Minibinder design against a bacterial mini-circle protein

The target is a bacterial mini-circle protein, possibly a single domain of it. The site is a mostly helical surface bordered by loops, with both nonpolar and charged side chains. All structures and binding outcomes here are computational estimates, and none has been measured.

Target sequence: MATDDHRVSRDDAEPAKGGPAGAARWAAYLDWVRADLAATVLALPEERRRTTLVPSGWTPIELLSHVLHMEQRWFVWGFLGDSVDDPWGDWTVDEPWDEAADGRWVVADDVTAEQLVERLERIGERTRGVLRGFPLDATAAPGGRFADDPPTLEWICFHVLAEYARHAGHLDIAVELGDVRSA

The starting binder has 64 residues and three helices: MLSEKAIEKFKRSLAIQKFAAKNSGEPPEEFKQASIDSYEALDEYSGGDKELIKEVLSLIEEVF

Modelled complex:
């Protein structure tokens, strides 16, 4: 009988203090923050998953799409150097780093949060595979996202962990603000 | 006012951000300022929950 151990409750999410070091610990922490963010969005009623709580205008489902594309950009397109379809598909523009482009996050009306979480879990499997397959001091491969001065795998892990944590914090407060507004 | 559980979770997320920034060589002050800016933008949107936003900003200052 299979258990769904890829989806953890908030009560048992943080990796054990005595767990293995190195790449296994990185995989566990990235799994934890990814799952926590996904669970927070899935706990929202459907209408709130698509509601903007800030004037600059991301919704929780857009945040899911963003973190999914972000992780893919760092580990698959970046570290492995593998091509990816539509690497900026979380954005309305192809060059979101260009302020003049005035891009924003976007998710098509017919895409569900559950579909995005399934994609996010598949990207997480790719990240886990990278962490099993390469030393933390390996540099990112050429041919994808990076040309000059490619980062190491561990640098990527710190960057991605920080970004997940920032987005999770933003989401938690946005949920709290939405609850106050609905009262 | 944030619940005790929400305060704990938010402080943990801030601590993770600070730790990761320090270990990647990125300045924690940039992460702190980006967080402050994001939550001040929420204040403009909310139109009235200034105590929640003030509480959030206080937690950012405490951790960073």
């Amino acid at each position: 009988m299979a258990t769904d151990d890829h989806r953890v409750s908030r009560d048992d999410a943080e990796p054990a203090k005595g767990g293995p070091a190195g790449a296994a610990r990185w995989a566990a922490y990235l799994d934890w923050v990814r799952a926590d963010l996904a669970a927070t969005v899935l706990a929202l009623p459907e209408e709130r998953r698509r509601t903007t709580l800030v004037p600059s205008g991301w919704t929780p489902i857009e945040l899911l799409s963003h973190v999914l594309h972000m992780e893919q950009r760092w580990f698959v397109w970046g570290f492995l150097g593998d091509s990816v379809d539509d690497p900026w598909g979380d954005w309305t523009v192809d060059e979101p780093w260009d302020e003049a482009a005035d891009g924003r996050w976007v998710v098509a009306d017919d895409v569900t949060a559950e579909q995005l979480v399934e994609r996010l879990e598949r990207i997480g499997e790719r990240t886990r595979g990278v962490l099993r397959g390469f030393p933390l001091d390996a540099t990112a491969a050429p041919g994808g996202r990076f040309a000059d001065d490619p980062p190491t795998l561990e640098w990527i892990c710190f960057h991605v962990l920080a970004e997940y944590a920032r987005h999770a914090g933003h989401l938690d407060i946005a949920v709290e603000l939405g609850d106050v507004r609905s009262a | 006012m944030l619940s005790e559980k929400a305060i704990e979770k938010f402080k943990r997320s801030l601590a993770i951000q600070k730790f990761a920034a320090k270990n990647s060589g990125e300045p924690p002050e940039e992460f702190k300022q980006a967080s402050i800016d994001s939550y001040e933008a929420l204040d403009e949107y909310s139109g009235g929950d200034k105590e929640l936003i003030k509480e959030v900003l206080s937690l950012i200052e405490e951790v960073f």

Binder helix 1 lies along the target from Trp155 to Asp172, while helix 2 reaches target His170, Leu177 and the loop from Thr52 to Pro55. Each trial mutates the parent sequence, meaning the best binder so far, and is compared with it.

Trial 1. L42I+Y45F+V56A. Binder Leu42 packs against target Val54 and Leu177, Tyr45 lies on the target loop and hydrogen bonds to the Thr52 backbone, and Val56 touches target Ile173. The variant underperforms in silico, with no reliable binding geometry. Losing a hydroxyl and shrinking a nonpolar side chain could both matter, but the effects cannot be separated.

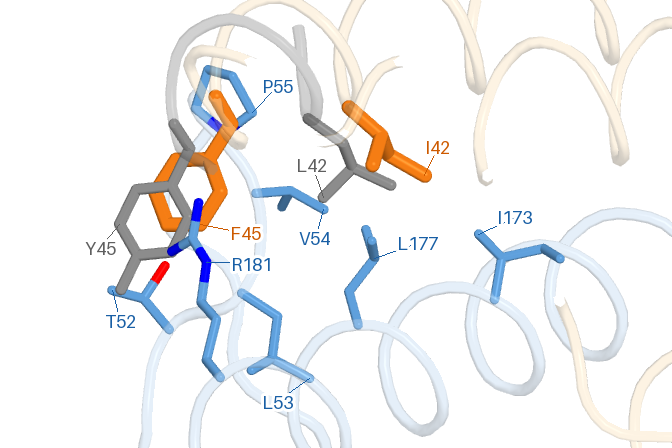
Y45F and L42I near target Thr52 to Pro55 and Leu177, with old side chains gray, new ones orange and target residues blue. Throughout, dashed lines are the polar contacts of just the one model drawn; only those that persist from model to model count as bonds in the text.

Trial 2. L2K+F10W+D49N. Binder Leu2 and Phe10 share target Ile173, also meeting Glu176 and Gly169 respectively, while Asp49 grazes Leu177 and Val180. This combination underperforms and cannot be placed with confidence. A charge and a larger ring may fit poorly around Ile173.

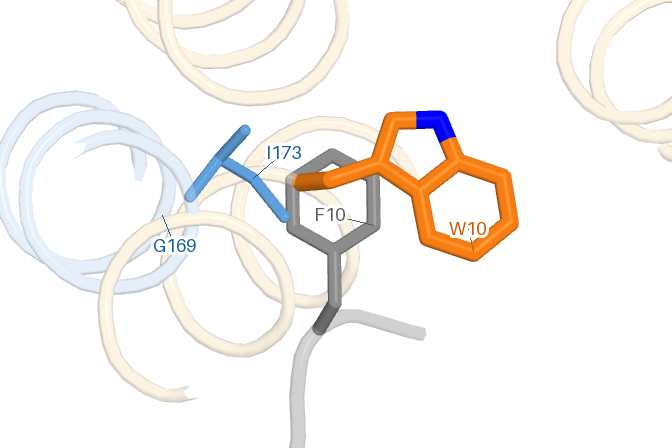
F10W, overlaid on the parent's pose, beside target Gly169 and Ile173.

Trial 3. M1E. The binder's first residue only brushes target Glu176. The mutant underperforms in silico, and its placement is uncertain. Repulsion between the glutamates is possible, though so marginal a contact explains little.

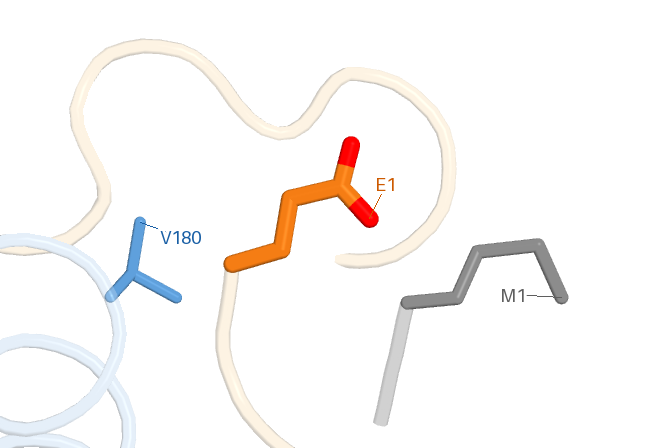
M1E, overlaid on the parent's pose, near target Val180.

Trial 4. F19P+A20V+N23Q. Binder Phe19 skims target Phe158, Asn23 rests against it, and Ala20 faces target Ala162. The trio underperforms, leaving no dependable model of the complex. Proline may disrupt helix 1, and valine may crowd a close approach.

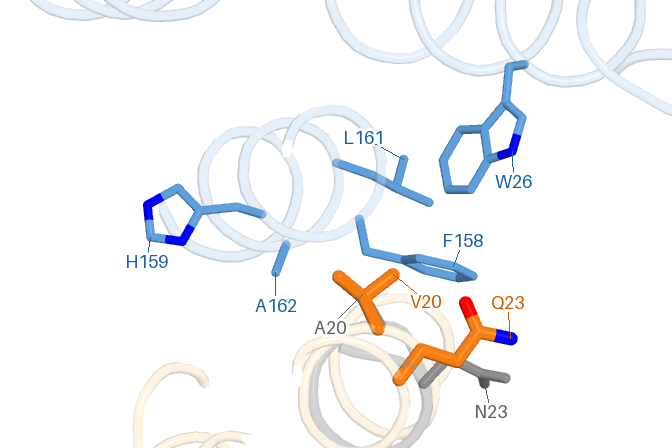
A20V and N23Q, overlaid on the parent's pose, near target Phe158 and Ala162.

Trial 5. A6E+F10V+S35D+Y45R. Binder Ala6 sits at the edge of target Glu176, Phe10 covers target Gly169 and Ile173, Ser35 has no stable partner, and Tyr45 lines the target loop. In silico the variant underperforms, with its docking unresolved. Removing aromatic rings from both helices plausibly costs packing.

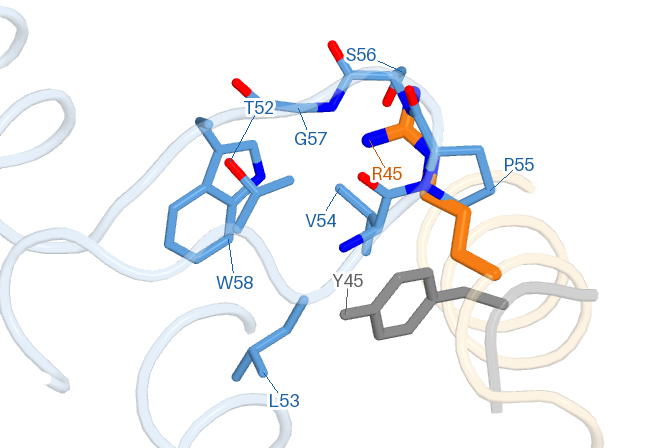
Y45R, overlaid on the parent's pose, along target Thr52 to Trp58.

Trial 6. I16V. Binder Ile16 nestles among target Trp32, Leu161 and Ala165. Valine underperforms, and no convincing pose emerges. As this is the only mutation, the result suggests that the nonpolar patch favors isoleucine's extra carbon.

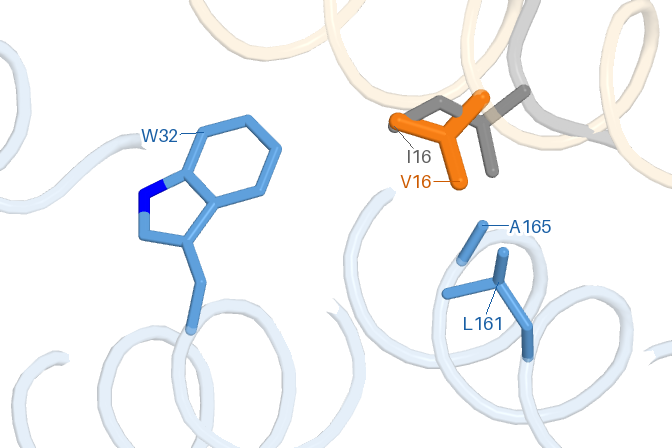
I16V among target Trp32, Leu161 and Ala165.

Trial 7. F10L+Q17A+F19L+A41V. Binder Phe10 contacts target Gly169 and Ile173, and Gln17 contacts target Ala165 and Arg166. Phe19 and Ala41 lightly touch target Phe158 and Pro55, respectively. The set underperforms without a trustworthy pose, perhaps because smaller residues at positions 10 and 17 cover less surface. The starting binder remains the parent sequence.

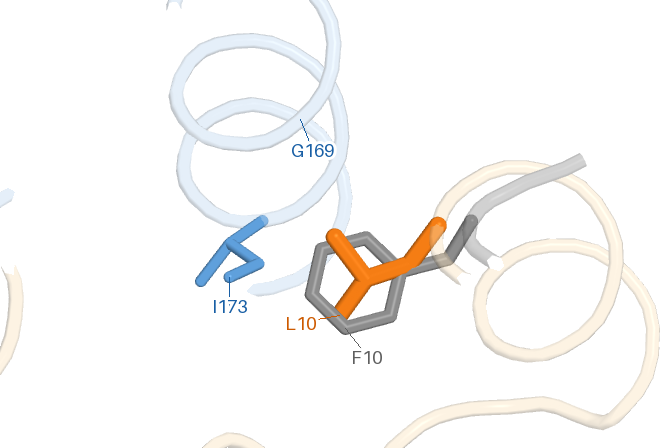
F10L beside target Gly169 and Ile173.

Trial 8. K9R+L42I+D43I+S46Q. Binder Lys9 forms a salt bridge with target Asp172 but lies near the like charge of target Arg10. Leu42 meets target Val54 and Leu177, while Asp43 and Ser46 make no lasting contact. The variant outperforms by a wide margin in silico and becomes the parent sequence. Arg9 bridges target Asp36 and Asp172 and hydrogen bonds to Thr40, as its broad guanidinium group allows. Ile42 fits against target Val54, His170 and Ala174. Ile43 and Gln46 cover target Leu177, and Gln46 also hydrogen bonds to the Leu53 backbone. Better charge pairing and fuller packing probably both help, although no mutation is isolated.

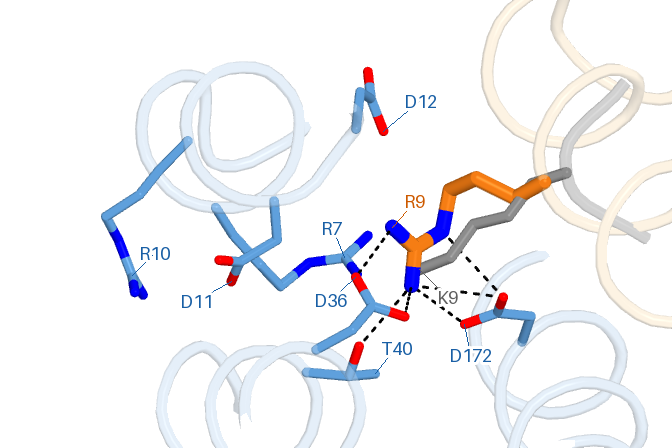
K9R near target Arg10, Asp36, Thr40 and Asp172.

Trial 9. A6L+S24T+S35E. Binder Ala6 now rests on target Glu176, Ser24 just reaches target His159, and Ser35 remains unpartnered. Together the mutations outperform the parent sequence and are kept. Leu6 spans target Asp172 and Glu176, and Thr24 packs against target Trp155, Phe158 and His159. Glu35 gains a salt bridge to target Arg166 and a hydrogen bond to His170. Each larger side chain seems to fill unused space, offsetting contacts lost at the binder's N-terminus.

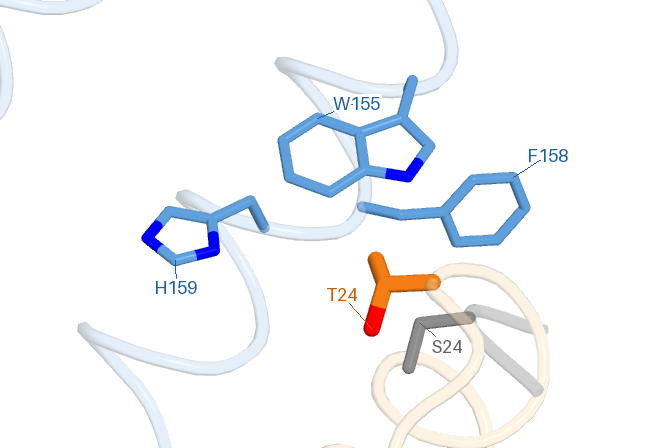
S24T against target Trp155, Phe158 and His159.

Trial 10. F31A. Binder Phe31, in helix 2, has no consistent contact with the target. Alanine outperforms it in silico and is carried forward. Ala31 makes no contact either. Elsewhere, binder Thr24 gains a backbone hydrogen bond to target Trp155, while Glu35 loses its salt bridge to target Arg166. The contacts leave the gain unexplained, though removing the ring may let the helices settle differently.

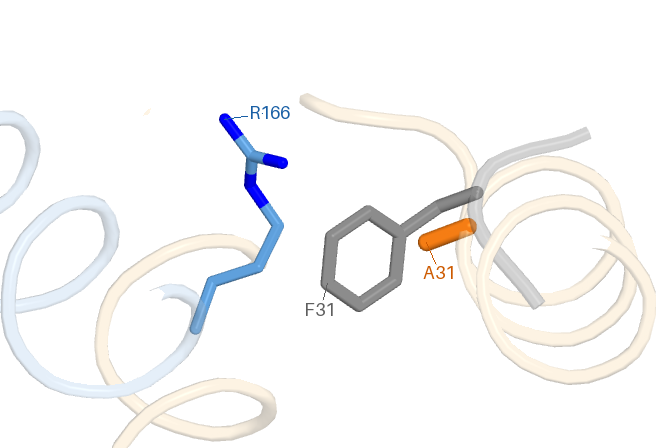
F31A with target Arg166.

Trial 11. F19L+A20G+Y45F+L52I. Binder Phe19 packs against target Phe158, and Ala20 against target Phe158, Leu161 and Ala162. Tyr45 covers the target loop, now without its hydrogen bond, and Leu52 touches target Leu177. This variant outperforms and is the new parent sequence. Leu19, Phe45 and Ile52 keep the same partners, Gly20 makes only faint contact, and binder Ser13 gains target Ala165. Glycine may let helix 1 sit closer, but the cause is unclear. Y45F and F19L, like L42I, appeared earlier in losing sets, so a group's result does not judge each member.

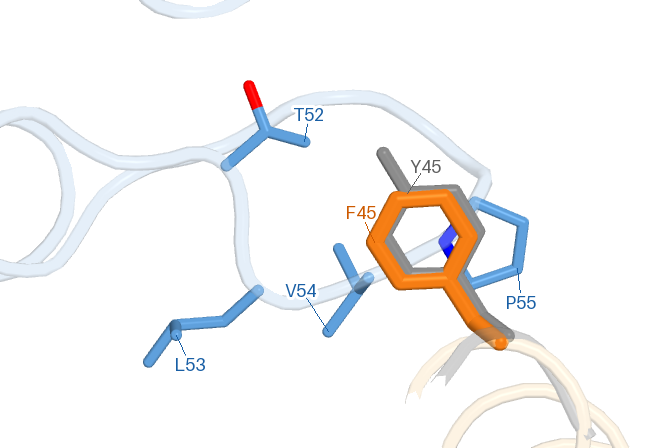
Y45F along target Thr52, Leu53, Val54 and Pro55.

Trial 12. R12W+T24W+I42V. Binder Arg12 pairs with target Glu14 and leans on Trp32. Thr24 meets target Trp155, Phe158 and His159, and Ile42 meets target Val54, His170 and Ala174. The variant underperforms badly in silico. Trp12 finds a broad nonpolar patch around target Trp32 but gives up the salt bridge. Trp24 loses target Trp155 and Phe158, while Val42 keeps its partners. Binder Glu35 also disengages from target Arg166 and His170, suggesting that the bulky rings displace the binder.

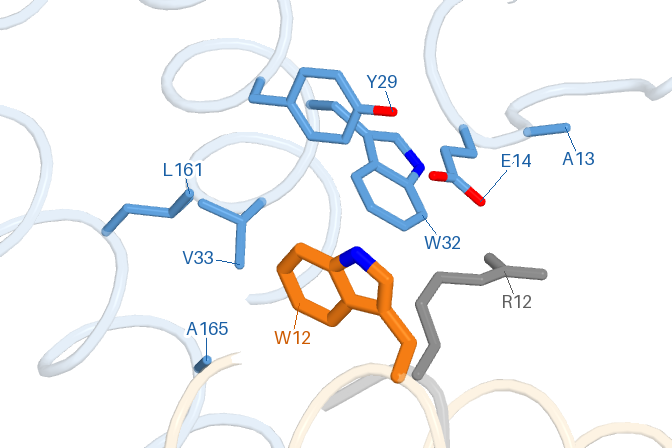
R12W near target Glu14, Tyr29, Trp32 and Leu161.

Trial 13. Q17V+A21E+E40K. Binder Gln17 lies against target Ala165 and Arg166, while Ala21 and Glu40 have no regular partners. The variant performs about level with the parent sequence, which stays. Val17 preserves the packing, and Lys40 remains free. Glu21 and Glu35 both form salt bridges to target Arg166, but Glu35 loses its packing there and its bond to His170, so gains and losses may cancel.

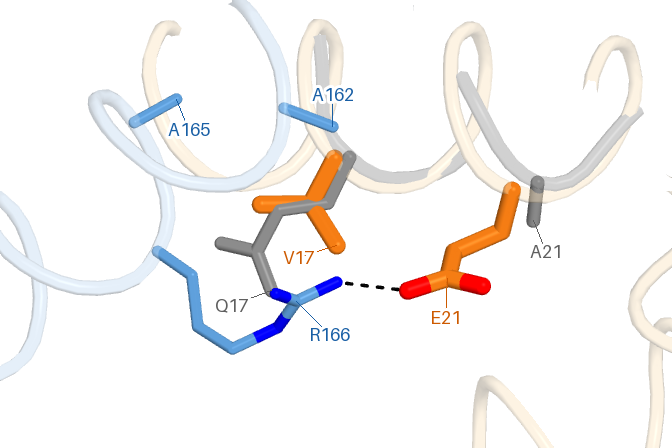
Q17V and A21E near target Ala162, Ala165 and Arg166.

Trial 14. Q17V+A34Q+S38D. Binder Gln17 touches target Ala165 and Arg166, Ala34 has no steady contact, and Ser38 grazes target His170. The result is essentially a tie, and the mutations are dropped. Val17 again keeps the packing, and Gln34 finds no partner. Asp38 hydrogen bonds to target His170 while Glu35 trades that bond for a salt bridge to Arg166, apparently an even exchange.

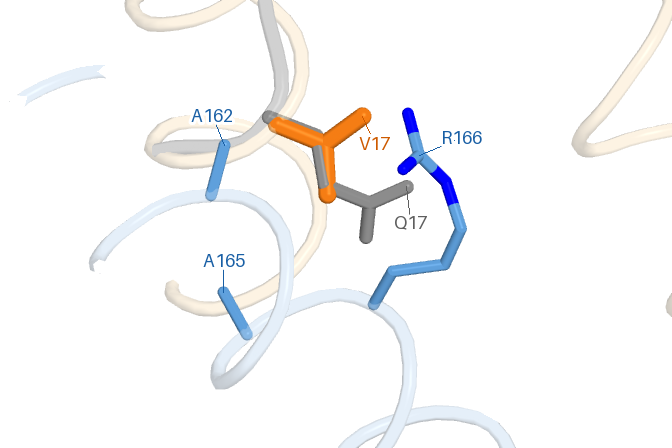
Q17V facing target Ala162, Ala165 and Arg166.

Trial 15. L6K+L19K+F45S+G47E. Binder Leu6 covers target Asp172 and Glu176, Leu19 touches target Phe158, Phe45 spans the target loop, and Gly47 brushes target Arg181. In silico the set underperforms heavily. Lys6 forms a salt bridge to target Glu176 but leaves Asp172, Lys19 still meets Phe158, and Glu47 finds no partner. Ser45 hydrogen bonds to the target Leu53 backbone but covers only Val54 and Pro55. The new polar bonds probably cannot repay the lost nonpolar packing.

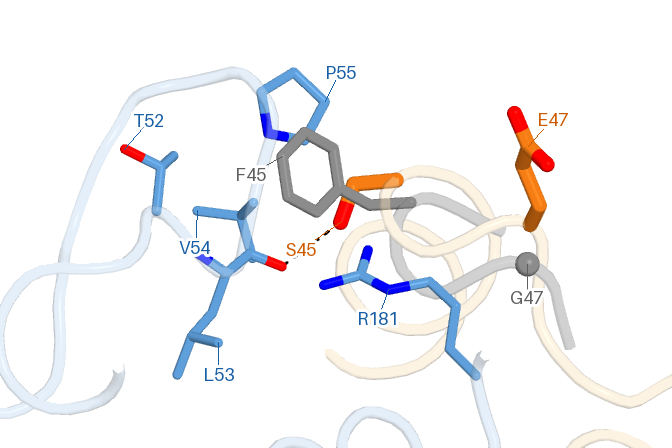
F45S and G47E near target Thr52 to Pro55 and Arg181.

Trial 16. I16V+Q17K+E35I. Binder Ile16 contacts target Leu161 and Ala165. Gln17 and Glu35 both pack against target Arg166, and Glu35 hydrogen bonds to His170. The variant underperforms by a large margin. Val16 keeps its partners, but Lys17 puts a positive charge beside target Arg166, and Ile35 removes both the nearby negative charge and the hydrogen bond. Repulsion likely compounds the cost of valine seen in trial 6.

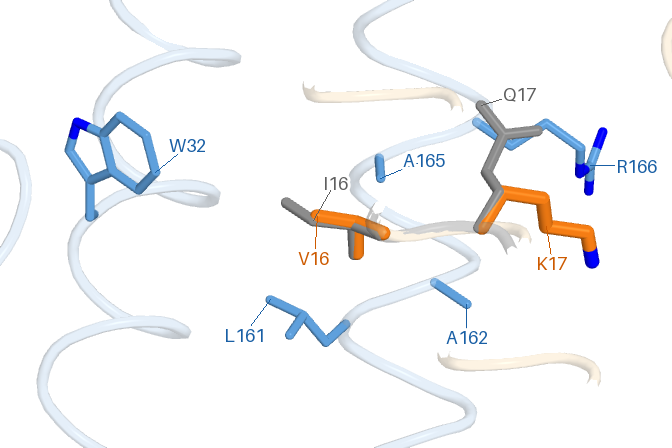
I16V and Q17K near target Leu161, Ala165 and Arg166.

Trial 17. Q17V+T24I+S38D+E40K. Binder Gln17 meets target Ala165 and Arg166, Thr24 meets target Trp155, Phe158 and His159, Ser38 skims target His170, and Glu40 is unengaged. Performance in silico is about unchanged, so the parent sequence stands. Val17 and Ile24 retain those contacts, Asp38 packs against target His170, and Lys40 stays unengaged. Position 24 appears to need a compact branched shape more than a hydroxyl.

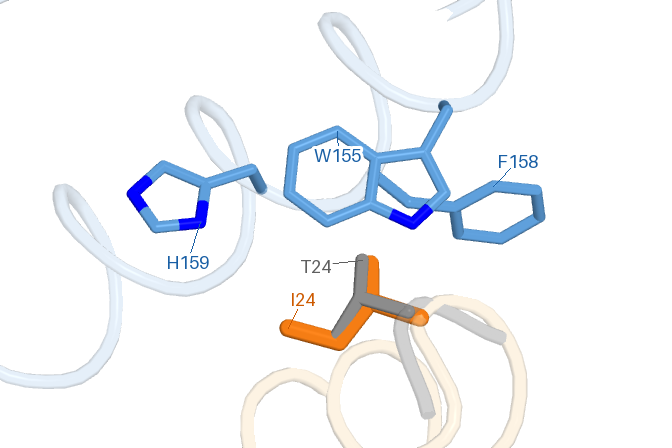
T24I against target Trp155, Phe158 and His159.

Trial 18. L6A+R9K+T24S+E35N. Binder Leu6 rests on target Asp172 and Glu176, and Arg9 bridges target Asp36 and Asp172. Thr24 sits by target Trp155, Phe158 and His159, while Glu35 engages target Arg166 and His170. These mutations underperform and are discarded. Lys9 keeps both salt bridges, but Ala6 loses target Asp172, Ser24 hardly reaches Trp155, and Asn35 detaches. Shortening the side chains at positions 6, 24 and 35 is the likelier cause, consistent with trial 9.

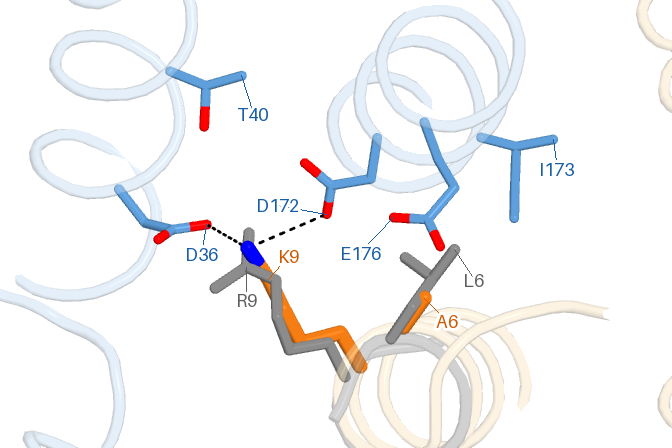
R9K and L6A near target Asp36, Asp172 and Glu176.

The best design comes from trial 11 and carries A6L+K9R+F19L+A20G+S24T+F31A+S35E+L42I+D43I+Y45F+S46Q+L52I. It far outperforms the starting binder in silico, and its interface is predicted with confidence.

Final sequence: MLSEKLIERFKRSLAIQKLGAKNTGEPPEEAKQAEIDSYEAIIEFQGGDKEIIKEVLSLIEEVF

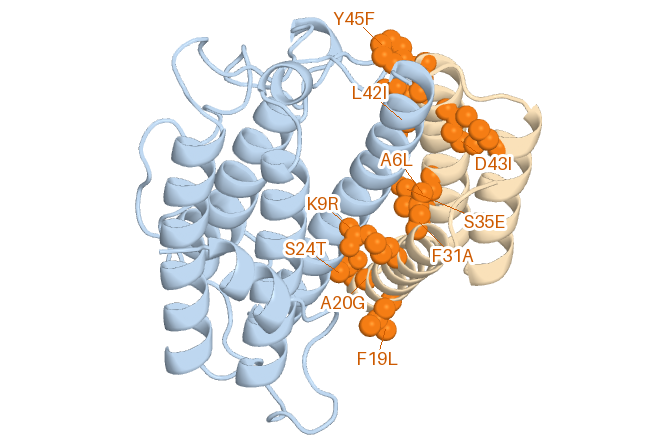
The final complex, with the target pale blue, the binder pale orange and side chains that differ from the start as orange spheres.

The predictions favor a binder that combines close nonpolar packing with well-placed charges, though most evidence comes from grouped mutations. On helix 1, they favor a positive residue at position 9 between target Asp36 and Asp172, with Leu6 alongside and Arg12 toward target Glu14. Binder Phe10 covers target Ile173, Ile16 fills the patch at target Leu161 and Ala165, and Leu19 and Asn23 meet target Phe158. Position 17 accepts glutamine or valine, position 20 appears best kept small, and position 24 suits threonine or isoleucine.

On helix 2, the models favor alanine over phenylalanine at position 31, and glutamate at 35 facing target Arg166 and His170. Binder Tyr39 hydrogen bonds to the backbone of target Gly169 and His170. Ile42 packs by target Val54, an aromatic ring at 45 covers the target loop, and Ile43 and Gln46 join helix 3's Ile52 around target Leu177.

The predictions argue against shortening binder Ile16, placing a positive charge beside target Arg166, putting tryptophans at 12 and 24 together, or replacing the nonpolar packing at 6, 19 and 45 with polar side chains. An extra salt bridge or hydrogen bond does not by itself ensure stronger predicted binding.